# Designing a minibinder for a MarR family regulator

The target is a DNA-binding MarR family transcriptional regulator from Actinomycetota.

Target sequence: MPTPPASFGQTLANAEQILTVVLSRHLAERGTTPETWYALQVIATYGPGLARQELRERLEGSRTLDPESVRELLARLEADDLIRGDAEVDLTAEGQALHRGLREHIAVPTARLLGRFPADDIETTIRTLQAITERATEELAADEQPAN

Starting binder sequence: SLEILREYIERMIRRLRNQFGKLMSRNLSPEEREEAKENYKFQMRFLKRQLRSAEEEEAEEKAAKQ

Co-folded model of the target and the binder:
Amino acid sequence: MPTPPASFGQTLANAEQILTVVLSRHLAERGTTPETWYALQVIATYGPGLARQELRERLEGSRTLDPESVRELLARLEADDLIRGDAEVDLTAEGQALHRGLREHIAVPTARLLGRFPADDIETTIRTLQAITERATEELAADEQPAN
Amino acid sequence: SLEILREYIERMIRRLRNQFGKLMSRNLSPEEREEAKENYKFQMRFLKRQLRSAEEEEAEEKAAKQ
């Protein structure tokens, strides 16, 4: 009998933590942190005109940041002229340039790491995680508003 | 910079401790509780090793400037 594998939850949590440290090392080379990168990435992905409330919810959910930490992060990004807006948040020209530079900087080591694996395996992993996330989101919504 | 990295890892450690404390305050089965403890031990050991590595890299950088 083979040794039982780590649970799905253990495997996911360990991968996320280790990959976050790897990411933080690359981002530190550019004087930034994963928290800053994630915020710029969310705005770039879901903008233009991303609602500030939605931005906060995505950052709180994705990184388990408390609301105060998210507010402090966004205030810092505004002070650095990287984001603008009130009810809706967008990247400034400086924010767009930083996001692009960071994306390009991390793309090389990311491609090198993932390139050690069959492309089909990586694509399947991404698709499965997305599907699991969608299903879990639906279950959370059902718990809040049970069907009649 | 290596200071930014070290500080970020220190924040990760603090968050992990806080998350673990909140989890252990919940009504967990014995199996869930033991799994949570093992996950915490593994993750904390990893982060502390990364913190030490970052601290050593900072020290090497500082020494190289002399």

All structures here are computed, and every effect on binding is a prediction that no experiment has tested.

## Along the binder's two helices

Q: What does Ser53Trp do in the binder's second helix?

A: The candidate comes out behind the starting design in the prediction. Ser53 hydrogen-bonds to target Arg25, and bulky tryptophan may not fit there, though no reliable pose emerges to show this. The starting design remains the incumbent, the best so far.

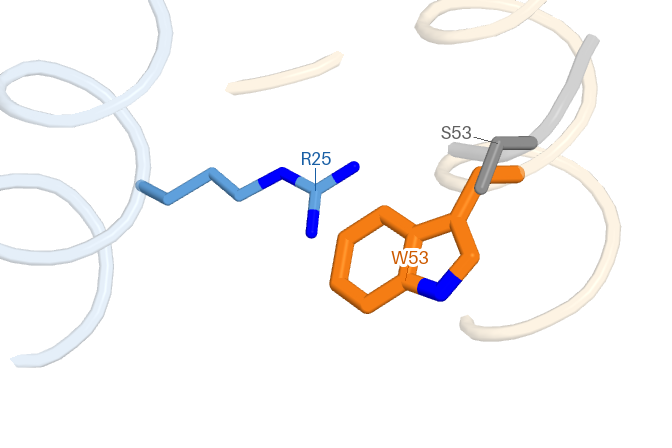
Ser53Trp beside target Arg25, with the old side chain gray, the new one orange and target residues blue. These views use one predicted model apiece and draw its polar contacts as dashes; the text goes by what most predictions agree on, which may be fewer bonds.

Q: How does Ile4Lys fare in the first helix?

A: It falls far behind. Ile4 rests against target Gly31, where the backbone plausibly suits a hydrophobic neighbor better than a charged one. The candidate's placement is too uncertain to confirm that.

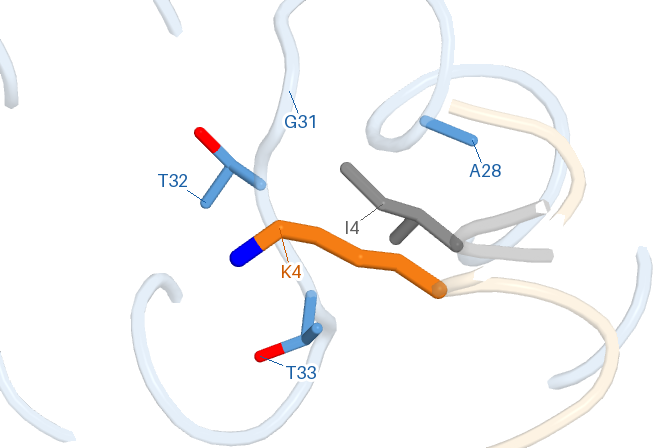
Ile4Lys near target Ala28, Gly31, Thr32 and Thr33.

Q: What about Arg15Asn, farther along that helix?

A: The prediction is about level, and the incumbent stays. Arg15's salt bridge to target Glu35 goes, and asparagine only grazes target Thr64. Binder Gln19 gains a hydrogen bond to the backbone of target Arg63, which may compensate.

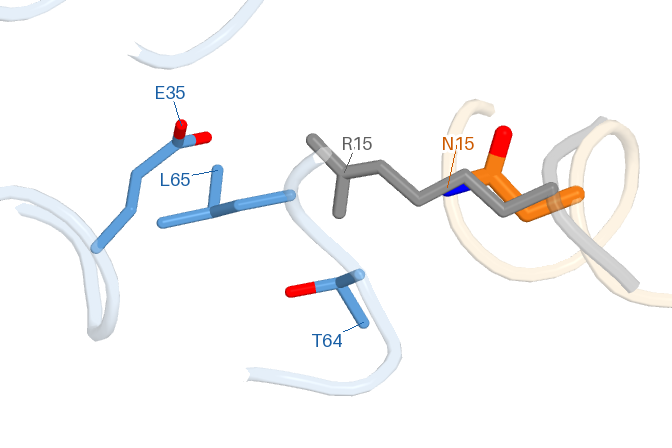
Arg15Asn near target Glu35, Thr64 and Leu65.

Q: And Arg15Met?

A: This candidate comes out behind, without a dependable pose. Methionine cannot form the salt bridge to target Glu35, but neither can asparagine, so the trouble may be a nonpolar side chain in a polar setting.

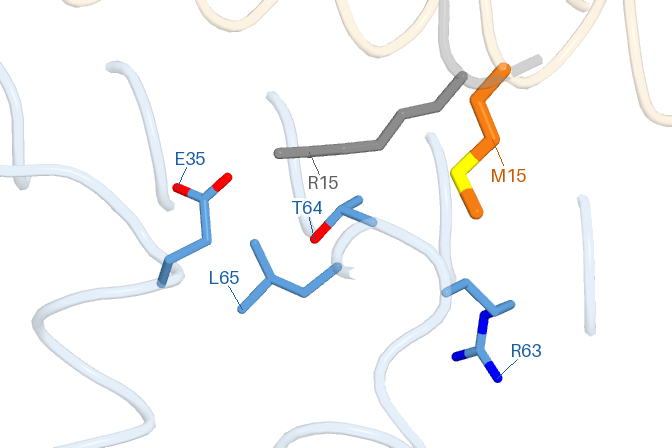
Arg15Met near target Glu35, Arg63, Thr64 and Leu65.

## The target helix from Gln17 to Arg25

Q: What happens when Leu5Tyr in the first helix joins Phe46Met in the second?

A: The pair comes out ahead in the prediction and becomes the incumbent. Tyr5 keeps leucine's contacts with target Ser24 and Arg25 and adds Val21. Met46 keeps target Ile18 but gives up Gln17 and Val21. Binder Ile9 now meets Val21, while binder Ser53 loses its hydrogen bond to Arg25. Repacking around Val21 may explain the gain, but neither substitution can be credited alone.

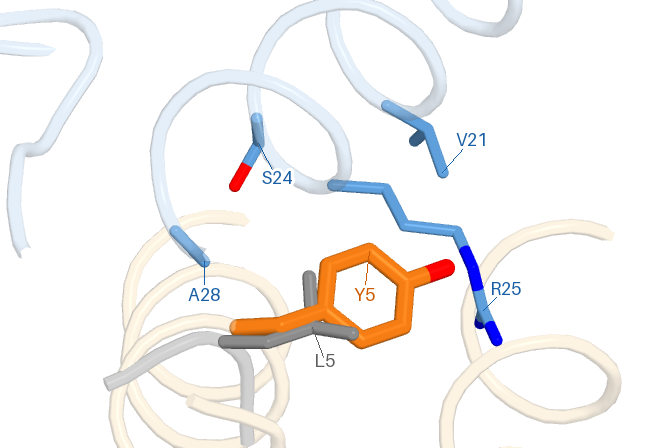
Leu5Tyr near target Val21, Ser24, Arg25 and Ala28.

Q: Where does Glu57Gln, late in the second helix, leave the design?

A: Behind the new incumbent. The salt bridge to target Arg25 becomes a hydrogen bond, and binder Met12 loses target Thr20. Glutamine is about the size of glutamate, so the negative charge probably matters.

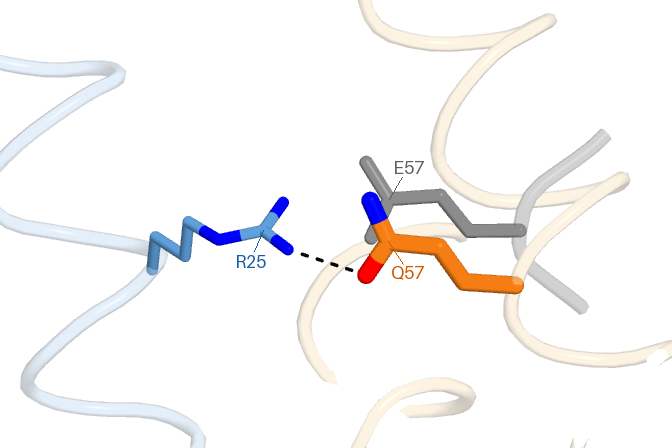
Glu57Gln beside target Arg25.

Q: What comes of Met46Tyr, which restores an aromatic ring?

A: The two designs finish about even, and Met46 stays. Tyrosine keeps the contact with target Ile18 and adds Val21, so broader packing need not improve predicted binding.

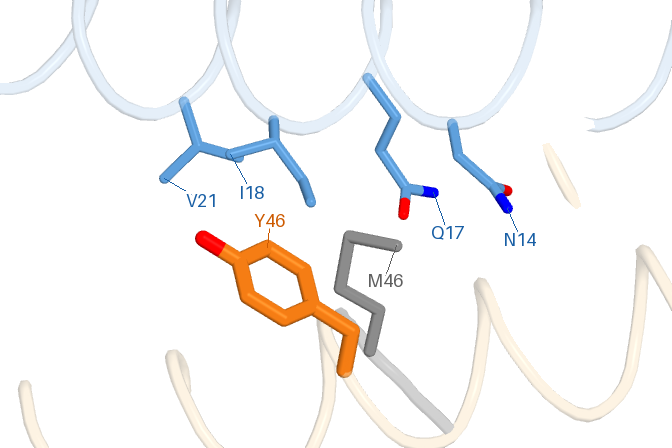
Met46Tyr near target Asn14, Gln17, Ile18 and Val21.

Q: How does Gln43Asn, a shorter amide in the second helix, compare?

A: The prediction puts it far behind. Like glutamine, Asn43 lies against target Gln17, and it adds hydrogen bonds to target Asn14 and Gln17. However, binder Met12 loses target Thr20 and Val21, and binder Leu47 loses Gln17. The shorter side chain may make its bonds at the expense of surrounding packing.

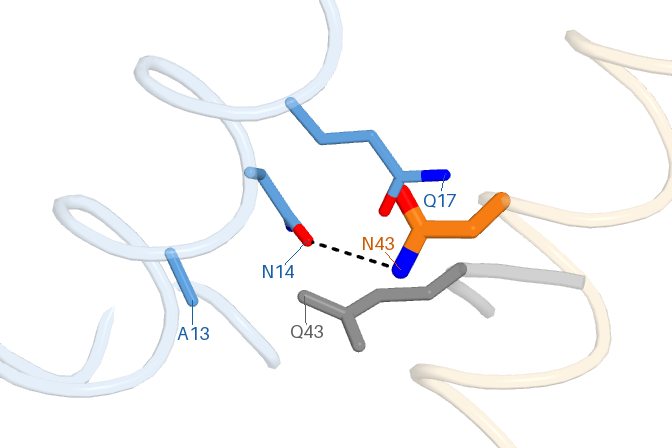
Gln43Asn near target Ala13, Asn14 and Gln17.

Q: What does the branched side chain of Met46Leu do?

A: It leaves the candidate behind. Leucine keeps target Ile18 and adds Gln17, to which binder Gln43 now hydrogen-bonds, but binder Met12 loses target Thr20. Leucine's shape may fit less well than methionine's or tyrosine's, though the contacts offer no clear explanation.

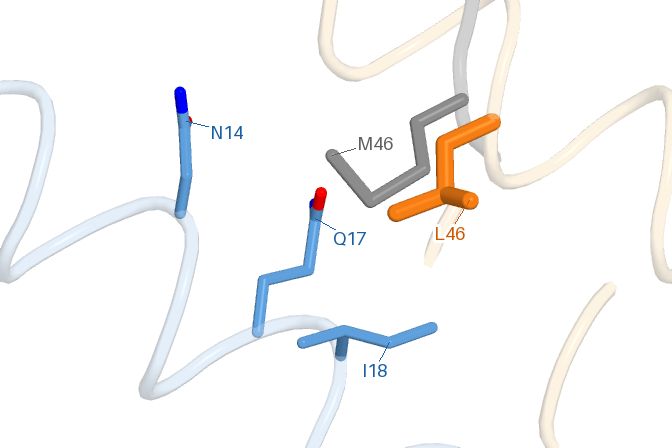
Met46Leu near target Asn14, Gln17 and Ile18.

## The margins of the first helix

Q: What follows from combining Leu2Asp and Leu16Gln?

A: The candidate lands far behind. Leu2 only brushes target Arg25, as Leu16 does target Gln17, and neither replacement holds a steady contact. Binder Met12 also loses target Thr20 and Val21. The leucines may support the interface indirectly, but their effects cannot be separated here.

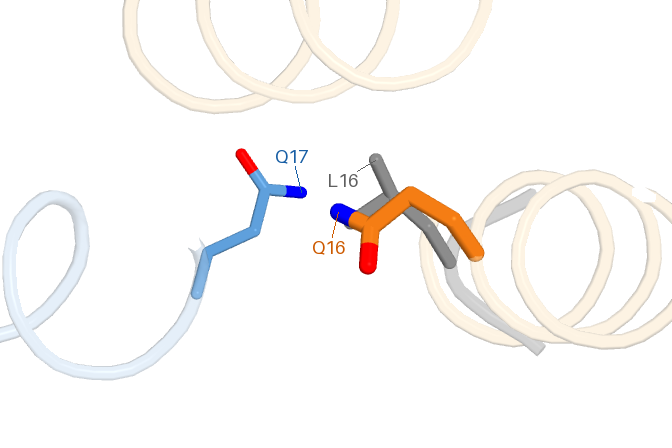
Leu16Gln beside target Gln17.

Q: How does Leu2Gln do on its own?

A: It comes out behind. Glutamine touches target Arg25 as lightly as leucine does, yet binder Met12 loses target Thr20. This suggests that a peripheral leucine can help position its helix.

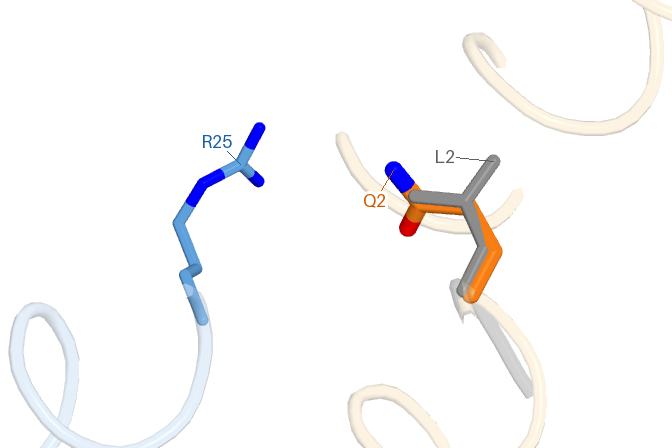
Leu2Gln beside target Arg25.

Q: And Leu2Ala together with Arg15His?

A: This pair also trails the incumbent. Ala2 loses the faint contact with target Arg25. His15 trades the salt bridge to target Glu35 for packing against target Arg63 and a hydrogen bond to its backbone. Either substitution, or both, could be responsible.

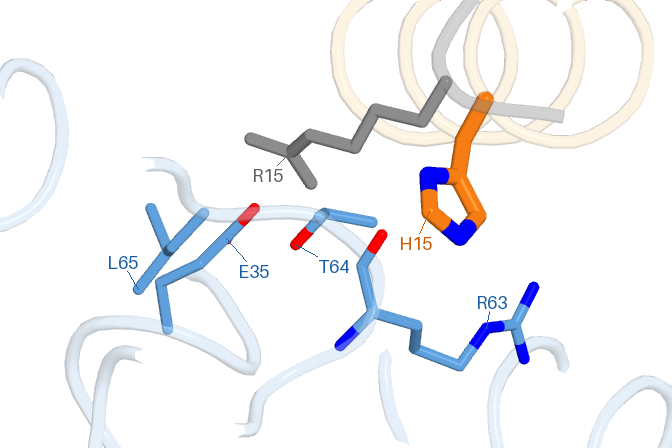
Arg15His near target Glu35, Arg63, Thr64 and Leu65.

## Around target Gln17, Val21 and Arg25

Q: What happens when Gln43Ala trims that side chain to a methyl group?

A: The candidate falls behind in the prediction. Packing against target Gln17 gives way to a hydrogen bond from the binder's backbone. As with asparagine, binder Met12 loses target Thr20 and Val21, and binder Leu47 loses Gln17. Length at position 43 seems to support these other contacts.

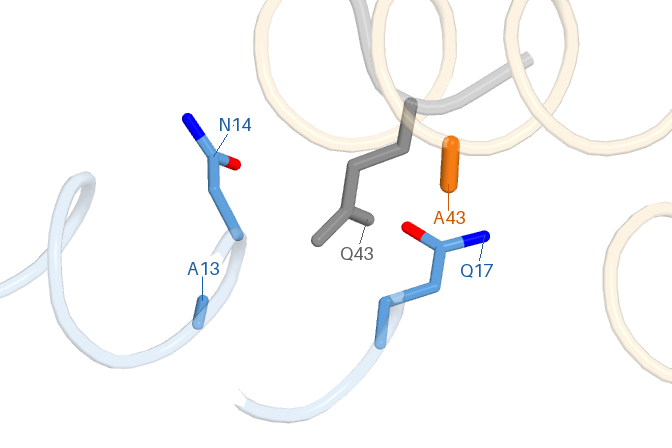
Gln43Ala near target Ala13, Asn14 and Gln17.

Q: How do Ile9Trp in the first helix and Glu57Asp in the second fare together?

A: They come out far behind, with no trustworthy pose. Tryptophan may crowd target Val21, which Ile9 contacts, and aspartate may be too short to keep the salt bridge with target Arg25. Both explanations are conjecture.

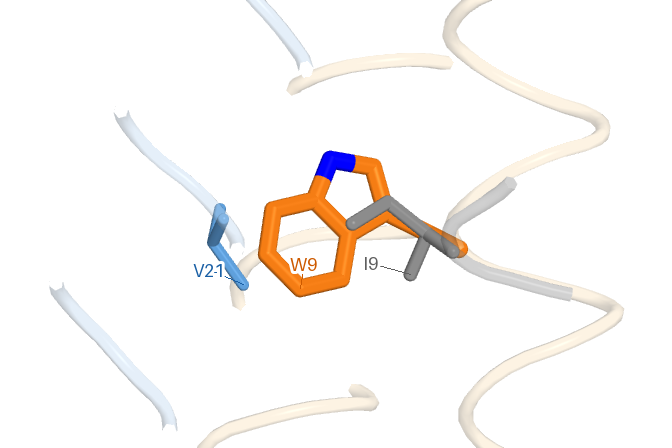
Ile9Trp beside target Val21, with the candidate laid onto the incumbent's pose.

Q: What about Gln43Arg?

A: It comes out ahead and becomes the incumbent. Arg43 still lies against target Gln17, now hydrogen-bonds to it through both side chain and backbone, and reaches target Ala13. Binder Ile9 loses target Val21, but binder Met12 and Leu47 keep their contacts. Arginine's length plausibly allows hydrogen bonding without the disruption seen with shorter residues.

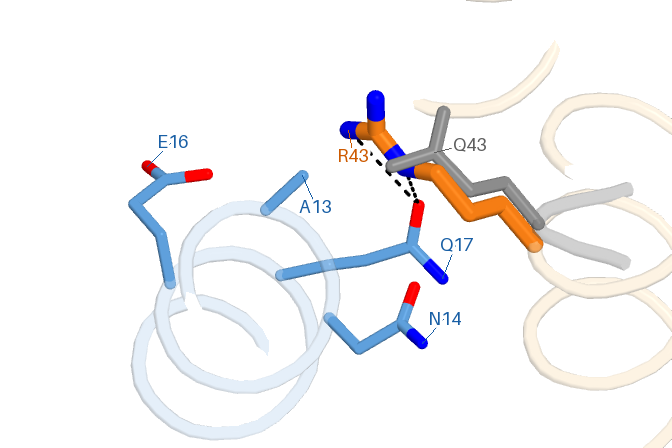
Gln43Arg near target Ala13, Asn14, Glu16 and Gln17.

## Polar positions on the first helix

Q: What does Arg11Lys, an exchange of positive side chains, do?

A: The prediction places it ahead, and it is carried forward. Lysine preserves the salt bridge to target Glu35. Binder Tyr8 gains target Thr33 and loses Thr20, while binder Arg43 loses target Ala13. The shorter side chain may let the helix settle differently, though these shifts do not clearly explain the gain.

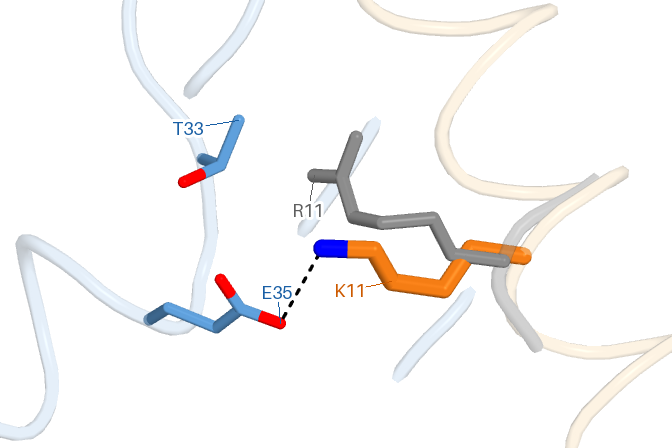
Arg11Lys near target Thr33 and Glu35.

Q: And Asn18Arg, which adds a positive charge?

A: It comes out roughly level, so the incumbent stands. Neither side chain makes lasting contact with the target, which probably explains why little changes.

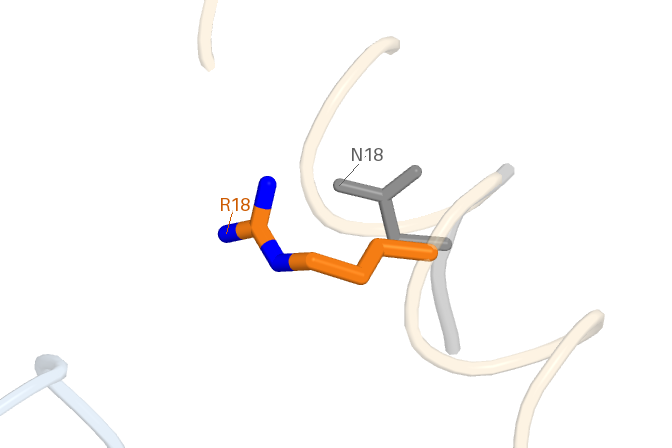
Asn18Arg, with no target residue close enough to be drawn.

## The whole interface

The best design carries Leu5Tyr, Arg11Lys, Gln43Arg and Phe46Met, and comes out far ahead of the start, with a confidently predicted interface.

Final binder sequence: SLEIYREYIEKMIRRLRNQFGKLMSRNLSPEEREEAKENYKFRMRMLKRQLRSAEEEEAEEKAAKQ

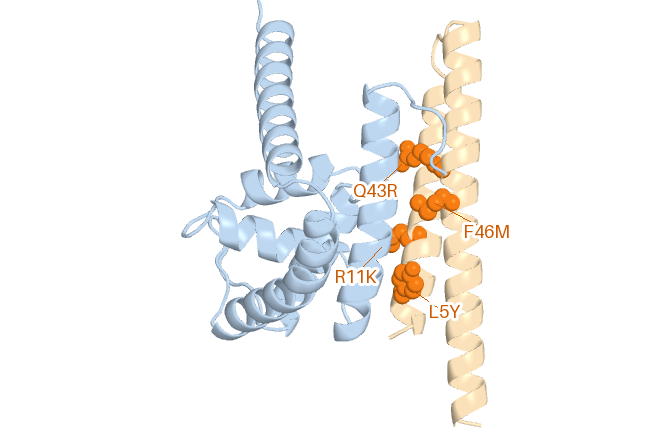
The final complex, with the target pale blue, the binder pale orange and side chains that differ from the start as orange spheres.

The predictions favor hydrophobic and aromatic packing from the binder's first helix: Ile4 against target Ala28 and Gly31, Tyr5 against Val21, Ser24 and Arg25, Tyr8 against Ser24 and Thr33 through Glu35, and Met12 against Gln17, Thr20 and Val21. From the second helix, Met46 covers target Gln17 and Ile18, with tyrosine a comparable option, while Leu47 meets target Gln17 and Gln50 meets target Val21.

Around that packing, they favor polar side chains of suitable charge and reach: lysine at binder position 11 for target Glu35, arginine at 43 for target Gln17, and glutamate at 57 for target Arg25. Binder Asn39, never varied, hydrogen-bonds to target Gln10.

They disfavor lysine at binder position 4, tryptophan at 53, methionine at 15, leucine at 46, glutamine at 57, short side chains at 43 and the loss of Leu2. Candidates that loosen binder Met12's packing consistently come out behind, even when they gain hydrogen bonds elsewhere.